The target is the DUF2493 domain-containing protein.

Target sequence: MKIAVIGSRTFDDAKFLSETLDAHNISLLISGGASGADALAEQYAHQKGVKTHIIKPDYKRFGRGATFVRNKEIVLSSEMLIAFWDGKSKGTQYTIEMARTHNVKVQVKYF

Starting binder sequence: QIFFTEEDEYIIDWVAENTDEKEMEIFLNYMFDDYIEDNGGDGAVREEIKKYIDAMRKKILEKKAERKKLQ

Folding the sequences together gives this model.
Amino acid sequence: MKIAVIGSRTFDDAKFLSETLDAHNISLLISGGASGADALAEQYAHQKGVKTHIIKPDYKRFGRGATFVRNKEIVLSSEMLIAFWDGKSKGTQYTIEMARTHNVKVQVKYF
Amino acid sequence: QIFFTEEDEYIIDWVAENTDEKEMEIFLNYMFDDYIEDNGGDGAVREEIKKYIDAMRKKILEKKAERKKLQ
């Protein structure tokens, strides 16, 4: 399954992430290349030998909107989105909303 | 008069082409929150940001209407 991991830059619980991802058969891990949840997911994929696809924001082209464009690309590239969300981060909230609009399966992990 | 940065002009075009109206509103709320985080949300500043976002909405909708005529 192609799984995207998103979440807050403040997320730092590698064990919680590992336990969550261990429940899935992952063929490709998709990430945005940011700190926090993204970085931990990339580390998990490296340790488990899971292939990664990292989609970074194009700030040069899109400026402030670069992360919105990148997050839509993440959603459209994935079969499922797993979000490690503090219940407050607006960026994570908007990406969850995009995934639901595009009928991508969403699993929210509150922390 | 509201003048957009070069990057904002580029993303206005992108949003006009690549989103429906529901996702356009998600984008506009995203941009509003991003500007508030960077500039603060105090009364007069918040009102200026809202005007900028409303101008973006108007321009995106105009470009969506133009693209529809060309199809």

Every structure and outcome here is computed, and none has been checked by experiment.

## Mutant 1: E7L and D33G

Here is the call for E7L with D33G: predicted binding is far down. In the starting design, our baseline, E7 on the binder's first helix rests against target F62 and G63, while D33 on the second helix hydrogen-bonds to target Y94. Leucine only grazes the K60–G63 stretch, and glycine gives up the hydrogen bond. Either loss could matter.

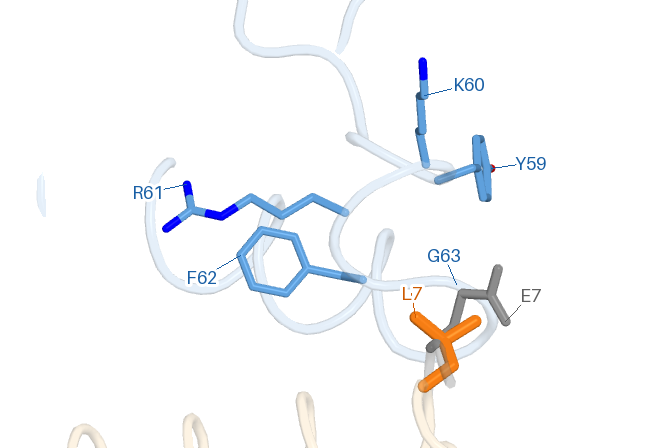
E7L beside target Y59–G63, with the old side chain gray, the new one orange and target residues blue. Here and below, any dashes link polar atoms that lie close in one sampled model; the text counts only contacts that most of the models share.

## Mutant 2: W14A and D34E

This change badly hurts predicted binding. In the baseline, binder W14 covers target F62, F68 and V69, and binder D34 forms a salt bridge with target R64. The mutant has no reliable pose. Stripping a large ring from a hydrophobic patch is a plausible cause, though the longer acid may contribute.

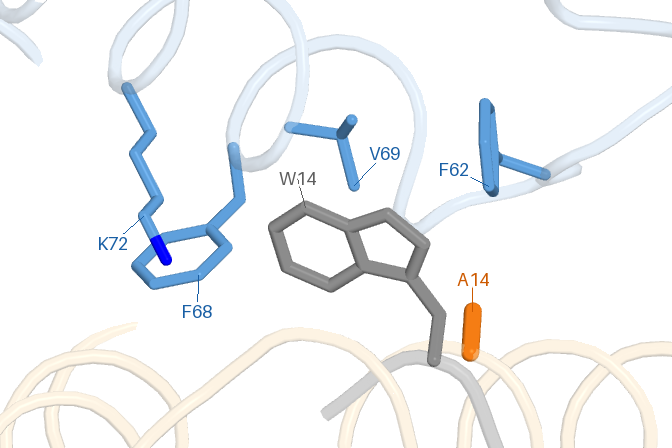
W14A with target F62, F68, V69 and K72.

## Mutant 3: K22G and F27I

This pair seems to hurt modelled binding severely. Binder K22 only brushes target T101, whereas F27 lies against target F68. No convincing complex emerges. Isoleucine may be a poor stand-in for the ring, and glycine may loosen the second helix.

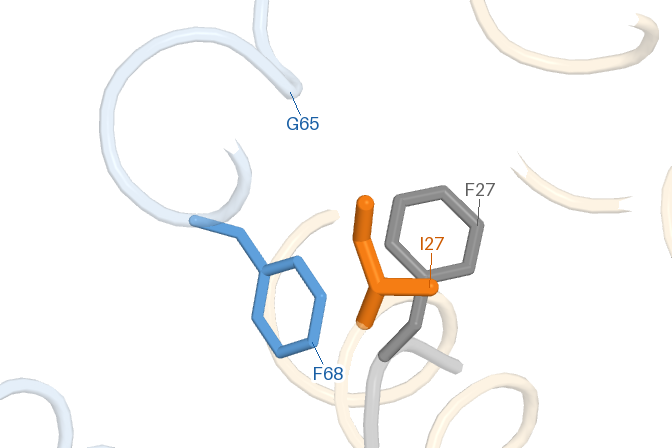
F27I with target G65 and F68.

## Mutant 4: E7D and N29D

This variant is predicted to engage the target less strongly than the baseline. Binder position 29 keeps its packing and backbone hydrogen bond with target Y94. The shorter D7, however, slips off target F62, and binder I11 loses target V69. Binder Y10 gains a hydrogen bond to target R61, apparently too little to compensate.

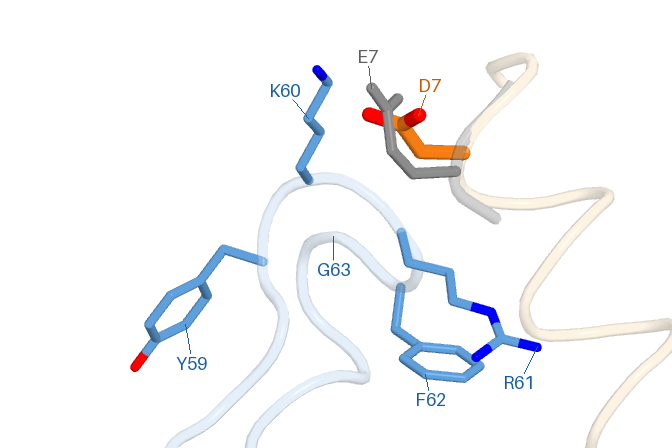
E7D with target Y59–G63.

## Mutant 5: W14I and D33W

The call here: computed binding is sharply down, with no dependable pose. Isoleucine is hydrophobic, but offers less surface than binder W14 spreads over target F62, F68 and V69. Meanwhile, a bulky tryptophan replaces the aspartate bonded to target Y94. We cannot separate the two effects.

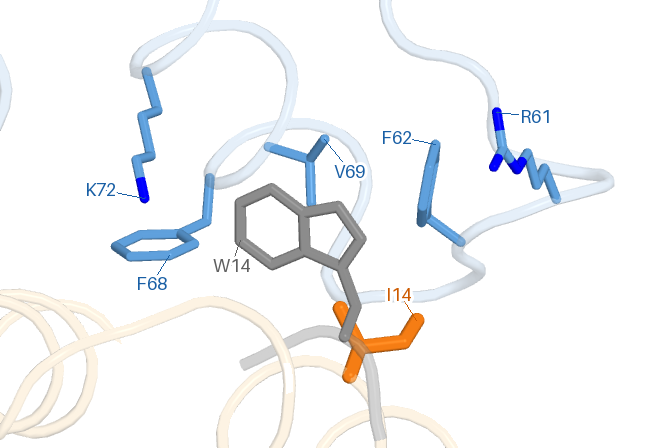
W14I with target R61, F62, F68, V69 and K72.

## Mutant 6: I26Y and D34Q

The change is roughly neutral for predicted binding. Binder I26 touches target Y94 and E97; tyrosine adds F68 and M98 and hydrogen-bonds to E97. But Q34 gives up the salt bridge to target R64, and binder N29 and D33 lose their hydrogen bonds to Y94. Gains and losses may cancel, and the baseline stays.

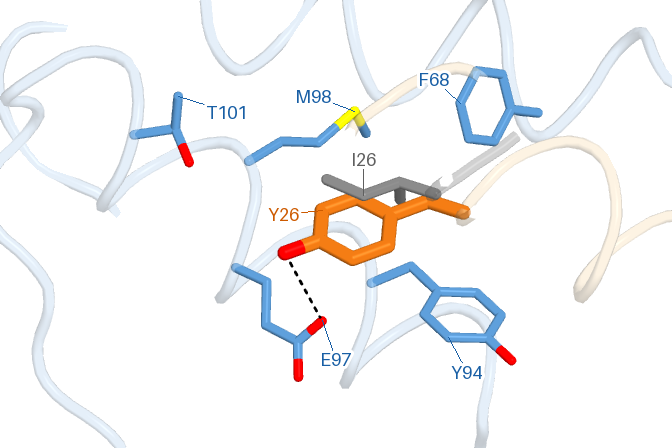
I26Y with target F68, Y94, E97, M98 and T101.

## Mutant 7: E23K and I26L

These substitutions appear very harmful to predicted binding, leaving no trustworthy pose. Binder E23 forms a salt bridge with target K72 and a hydrogen bond with H102, so lysine would put positive charge beside positive charge. That looks more disruptive than reshaping the hydrophobic side chain at 26, though this mutant alone cannot tell us.

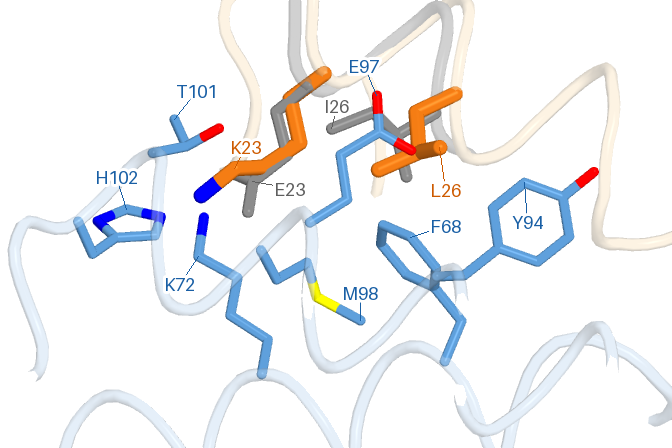
E23K and I26L laid onto the earlier design's pose, with target F68, K72, Y94, E97, M98 and H102.

## Mutant 8: I26K and F27L

This variant is expected to bind far less strongly than the baseline, and its placement is uncertain. Lysine brings a charge to where binder I26 meets target Y94 and E97, and leucine removes the ring that meets target F68. Both could weaken this largely nonpolar packing.

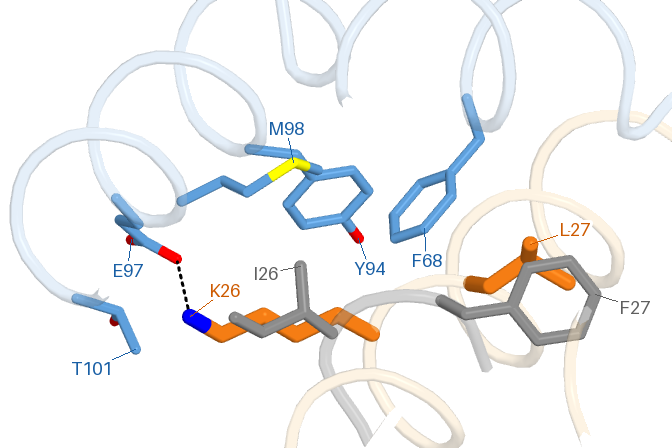
I26K and F27L with target F68, Y94, E97, M98 and T101.

## Mutant 9: I11A and E23D

For this pair, predicted binding is up. Binder A11 keeps target F62 but lets go of G65 and V69. D23 preserves the salt bridge to target K72 and the hydrogen bond to H102, and adds M98. Some hydrogen bonds disappear elsewhere, but binder V15 and T19 now reach target F68, and W14 reaches K72. Perhaps smaller side chains let the binder settle more snugly. Both substitutions enter the baseline.

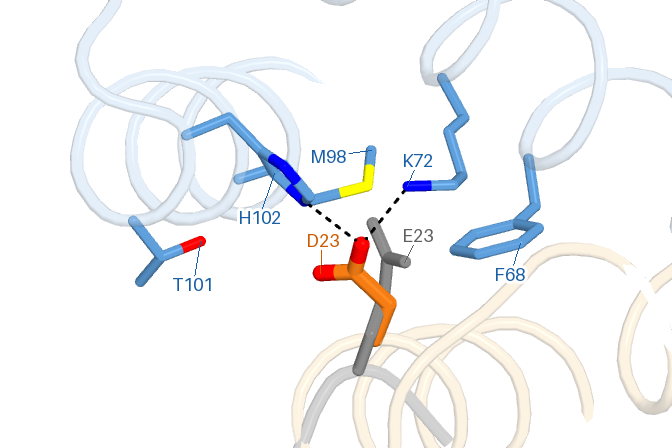
E23D with target F68, K72, M98, T101 and H102.

## Mutant 10: E7Q and Y30A

This change helps predicted binding. Binder Q7 keeps glutamate's packing on target R61, F62 and G63 and adds hydrogen bonds to the backbone of Y59 and K60; an amide can donate these bonds, while a carboxylate cannot. Binder Y30 touches target T67, F68, N71, G91 and Y94, yet alanine retains only Y94. The contacts don't explain why that loss is tolerated. We carry both substitutions forward.

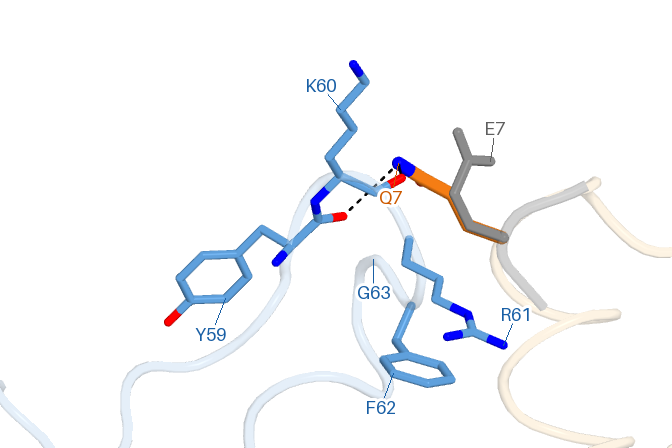
E7Q with target Y59–G63.

## Mutant 11: F27V and D38N

Together these seem to cost a great deal of modelled binding, and no credible pose remains. Valine shrinks the binder side chain facing target F68, while asparagine removes the charge that binder D38 pairs with target R64. Every replacement of F27 so far accompanies a steep fall, though always with a second substitution.

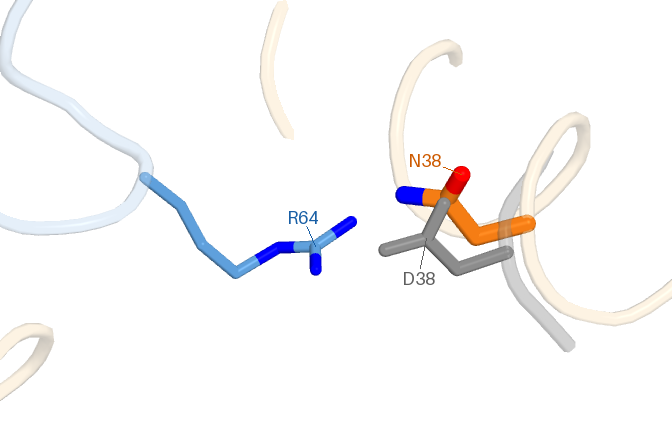
D38N with target R64.

## Mutant 12: A11L and I26R

This variant's predicted grip is much weaker than the baseline's. Binder L11 restores packing on target F62 and G65. R26 gains a hydrogen bond to target T101 but leaves Y94, and binder V15 and T19 come off target F68. Bulk at 11 may undo the closer fit, or position 26 may dislike positive charge, as the lysine mutant also suggests.

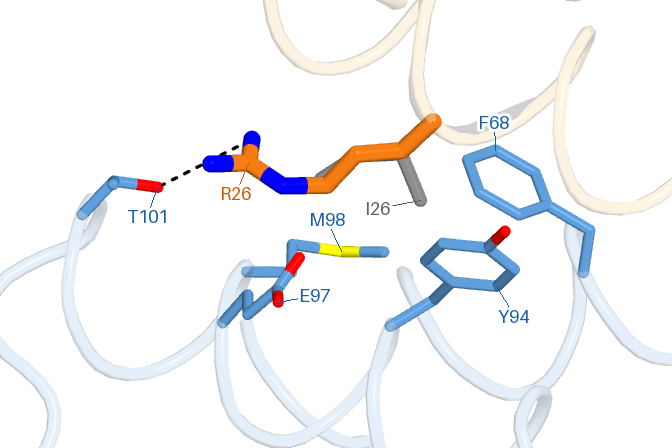
I26R with target F68, Y94, E97, M98 and T101.

## Mutant 13: T19Q and D34E

The call on this pair: expected binding is far down. Q19, in the binder's loop, keeps target F68 and K72 and adds a hydrogen bond to K72. E34 still touches target R64 but loses the salt bridge, which D34Q also lost without a net cost. Packing thins at binder Q7, V15 and D23, so a wider shift in fit may be responsible.

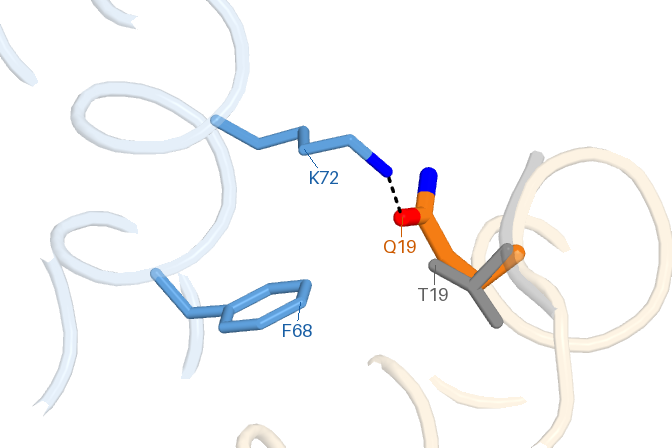
T19Q with target F68 and K72.

## Mutant 14: Y10N and D38E

This change is about neutral for computed binding. Binder N10 keeps tyrosine's contacts with target R61 and F62 and adds a hydrogen bond to the R61 backbone. E38 packs less against target R64 but holds the salt bridge. The main interactions survive, and we keep the existing baseline.

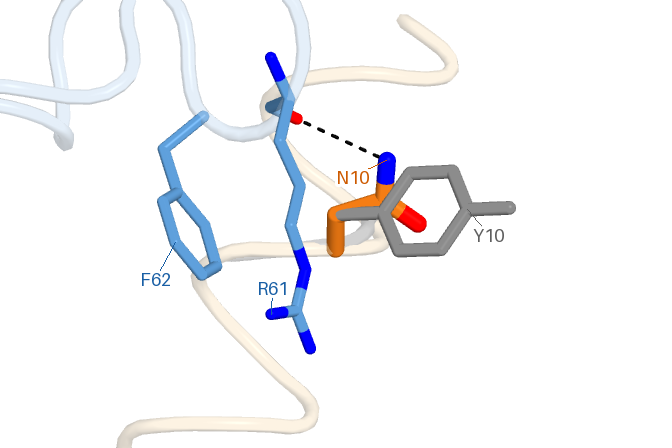
Y10N with target R61 and F62.

## Mutant 15: Q7N and T19A

These substitutions seem to matter little for predicted binding, so neither is kept. The binder's shorter amide still hydrogen-bonds to the target backbone, now at K60 and R61. A19 leaves target F68 and only skims K72, while binder K22 and D33 gain packing on target T101 and Y94, possibly making up the difference.

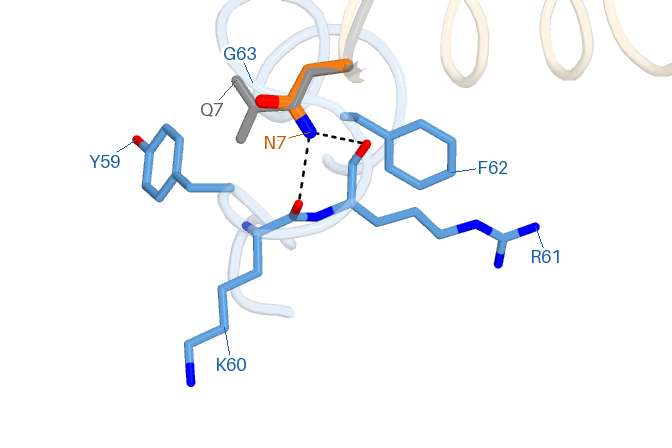
Q7N with target Y59–G63.

## Mutant 16: Q7V and D23H

This variant is modelled as binding far less strongly than the baseline, without a settled pose. Valine's side chain cannot make binder Q7's hydrogen bonds to the target backbone, and histidine removes the negative charge facing target K72. Both results would fit what we have seen at these positions.

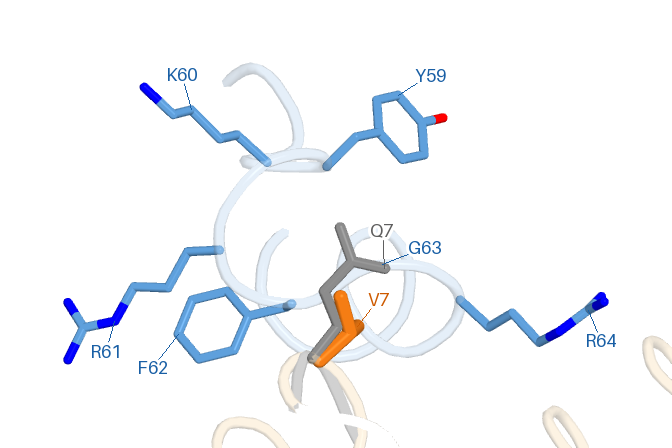
Q7V laid onto the earlier design's pose, with target Y59–R64.

## Mutant 17: I26L and Y35R

Here predicted binding is essentially flat. Binder L26 keeps target Y94, E97 and M98 but loses F68. R35 still lies against target R64 despite their like charges, and binder M31 and D33 add packing on target G65 and Y94. Leucine's acceptability here points toward E23K as the trouble in mutant 7, although the baseline differs. Neither substitution is kept.

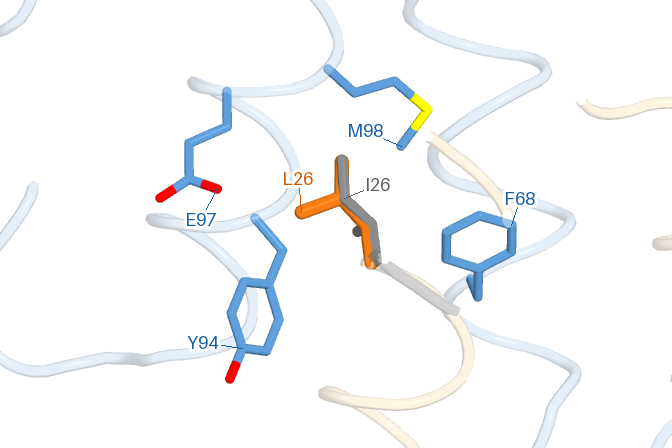
I26L with target F68, Y94, E97 and M98.

## What the target wants

The best design is mutant 10, carrying E7Q, I11A, E23D and Y30A. Its modelled interface is confident, and its predicted binding is far better than the start's.

Final binder sequence: QIFFTEQDEYAIDWVAENTDEKDMEIFLNAMFDDYIEDNGGDGAVREEIKKYIDAMRKKILEKKAERKKLQ

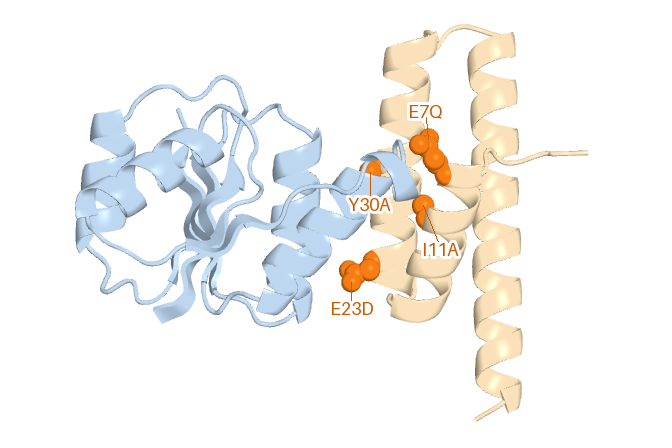
The final complex, with the target pale blue, the binder pale orange and the side chains that differ from the start as orange spheres.

Because substitutions come in pairs, preferences at single positions are inferences. The predictions favor a hydrophobic center: binder W14 against target F62 and V69, F27 against F68, and an uncharged residue such as isoleucine, leucine or tyrosine at 26, against Y94 and M98. Alanine suffices at binder positions 11 and 30.

Around that center, they favor an amide at binder position 7 for the target's Y59–R61 backbone, and an acid at 23 for target K72 and H102. They also favor keeping binder D33 by target K90 and Y94, and D34 and an acid at 38 by target R64, though glutamine at 34 is tolerated once.

The predictions argue against shrinking binder W14 or F27, putting an aliphatic side chain at 7, losing the acid at 23, placing positive charge at 26, or lengthening D34 to glutamate.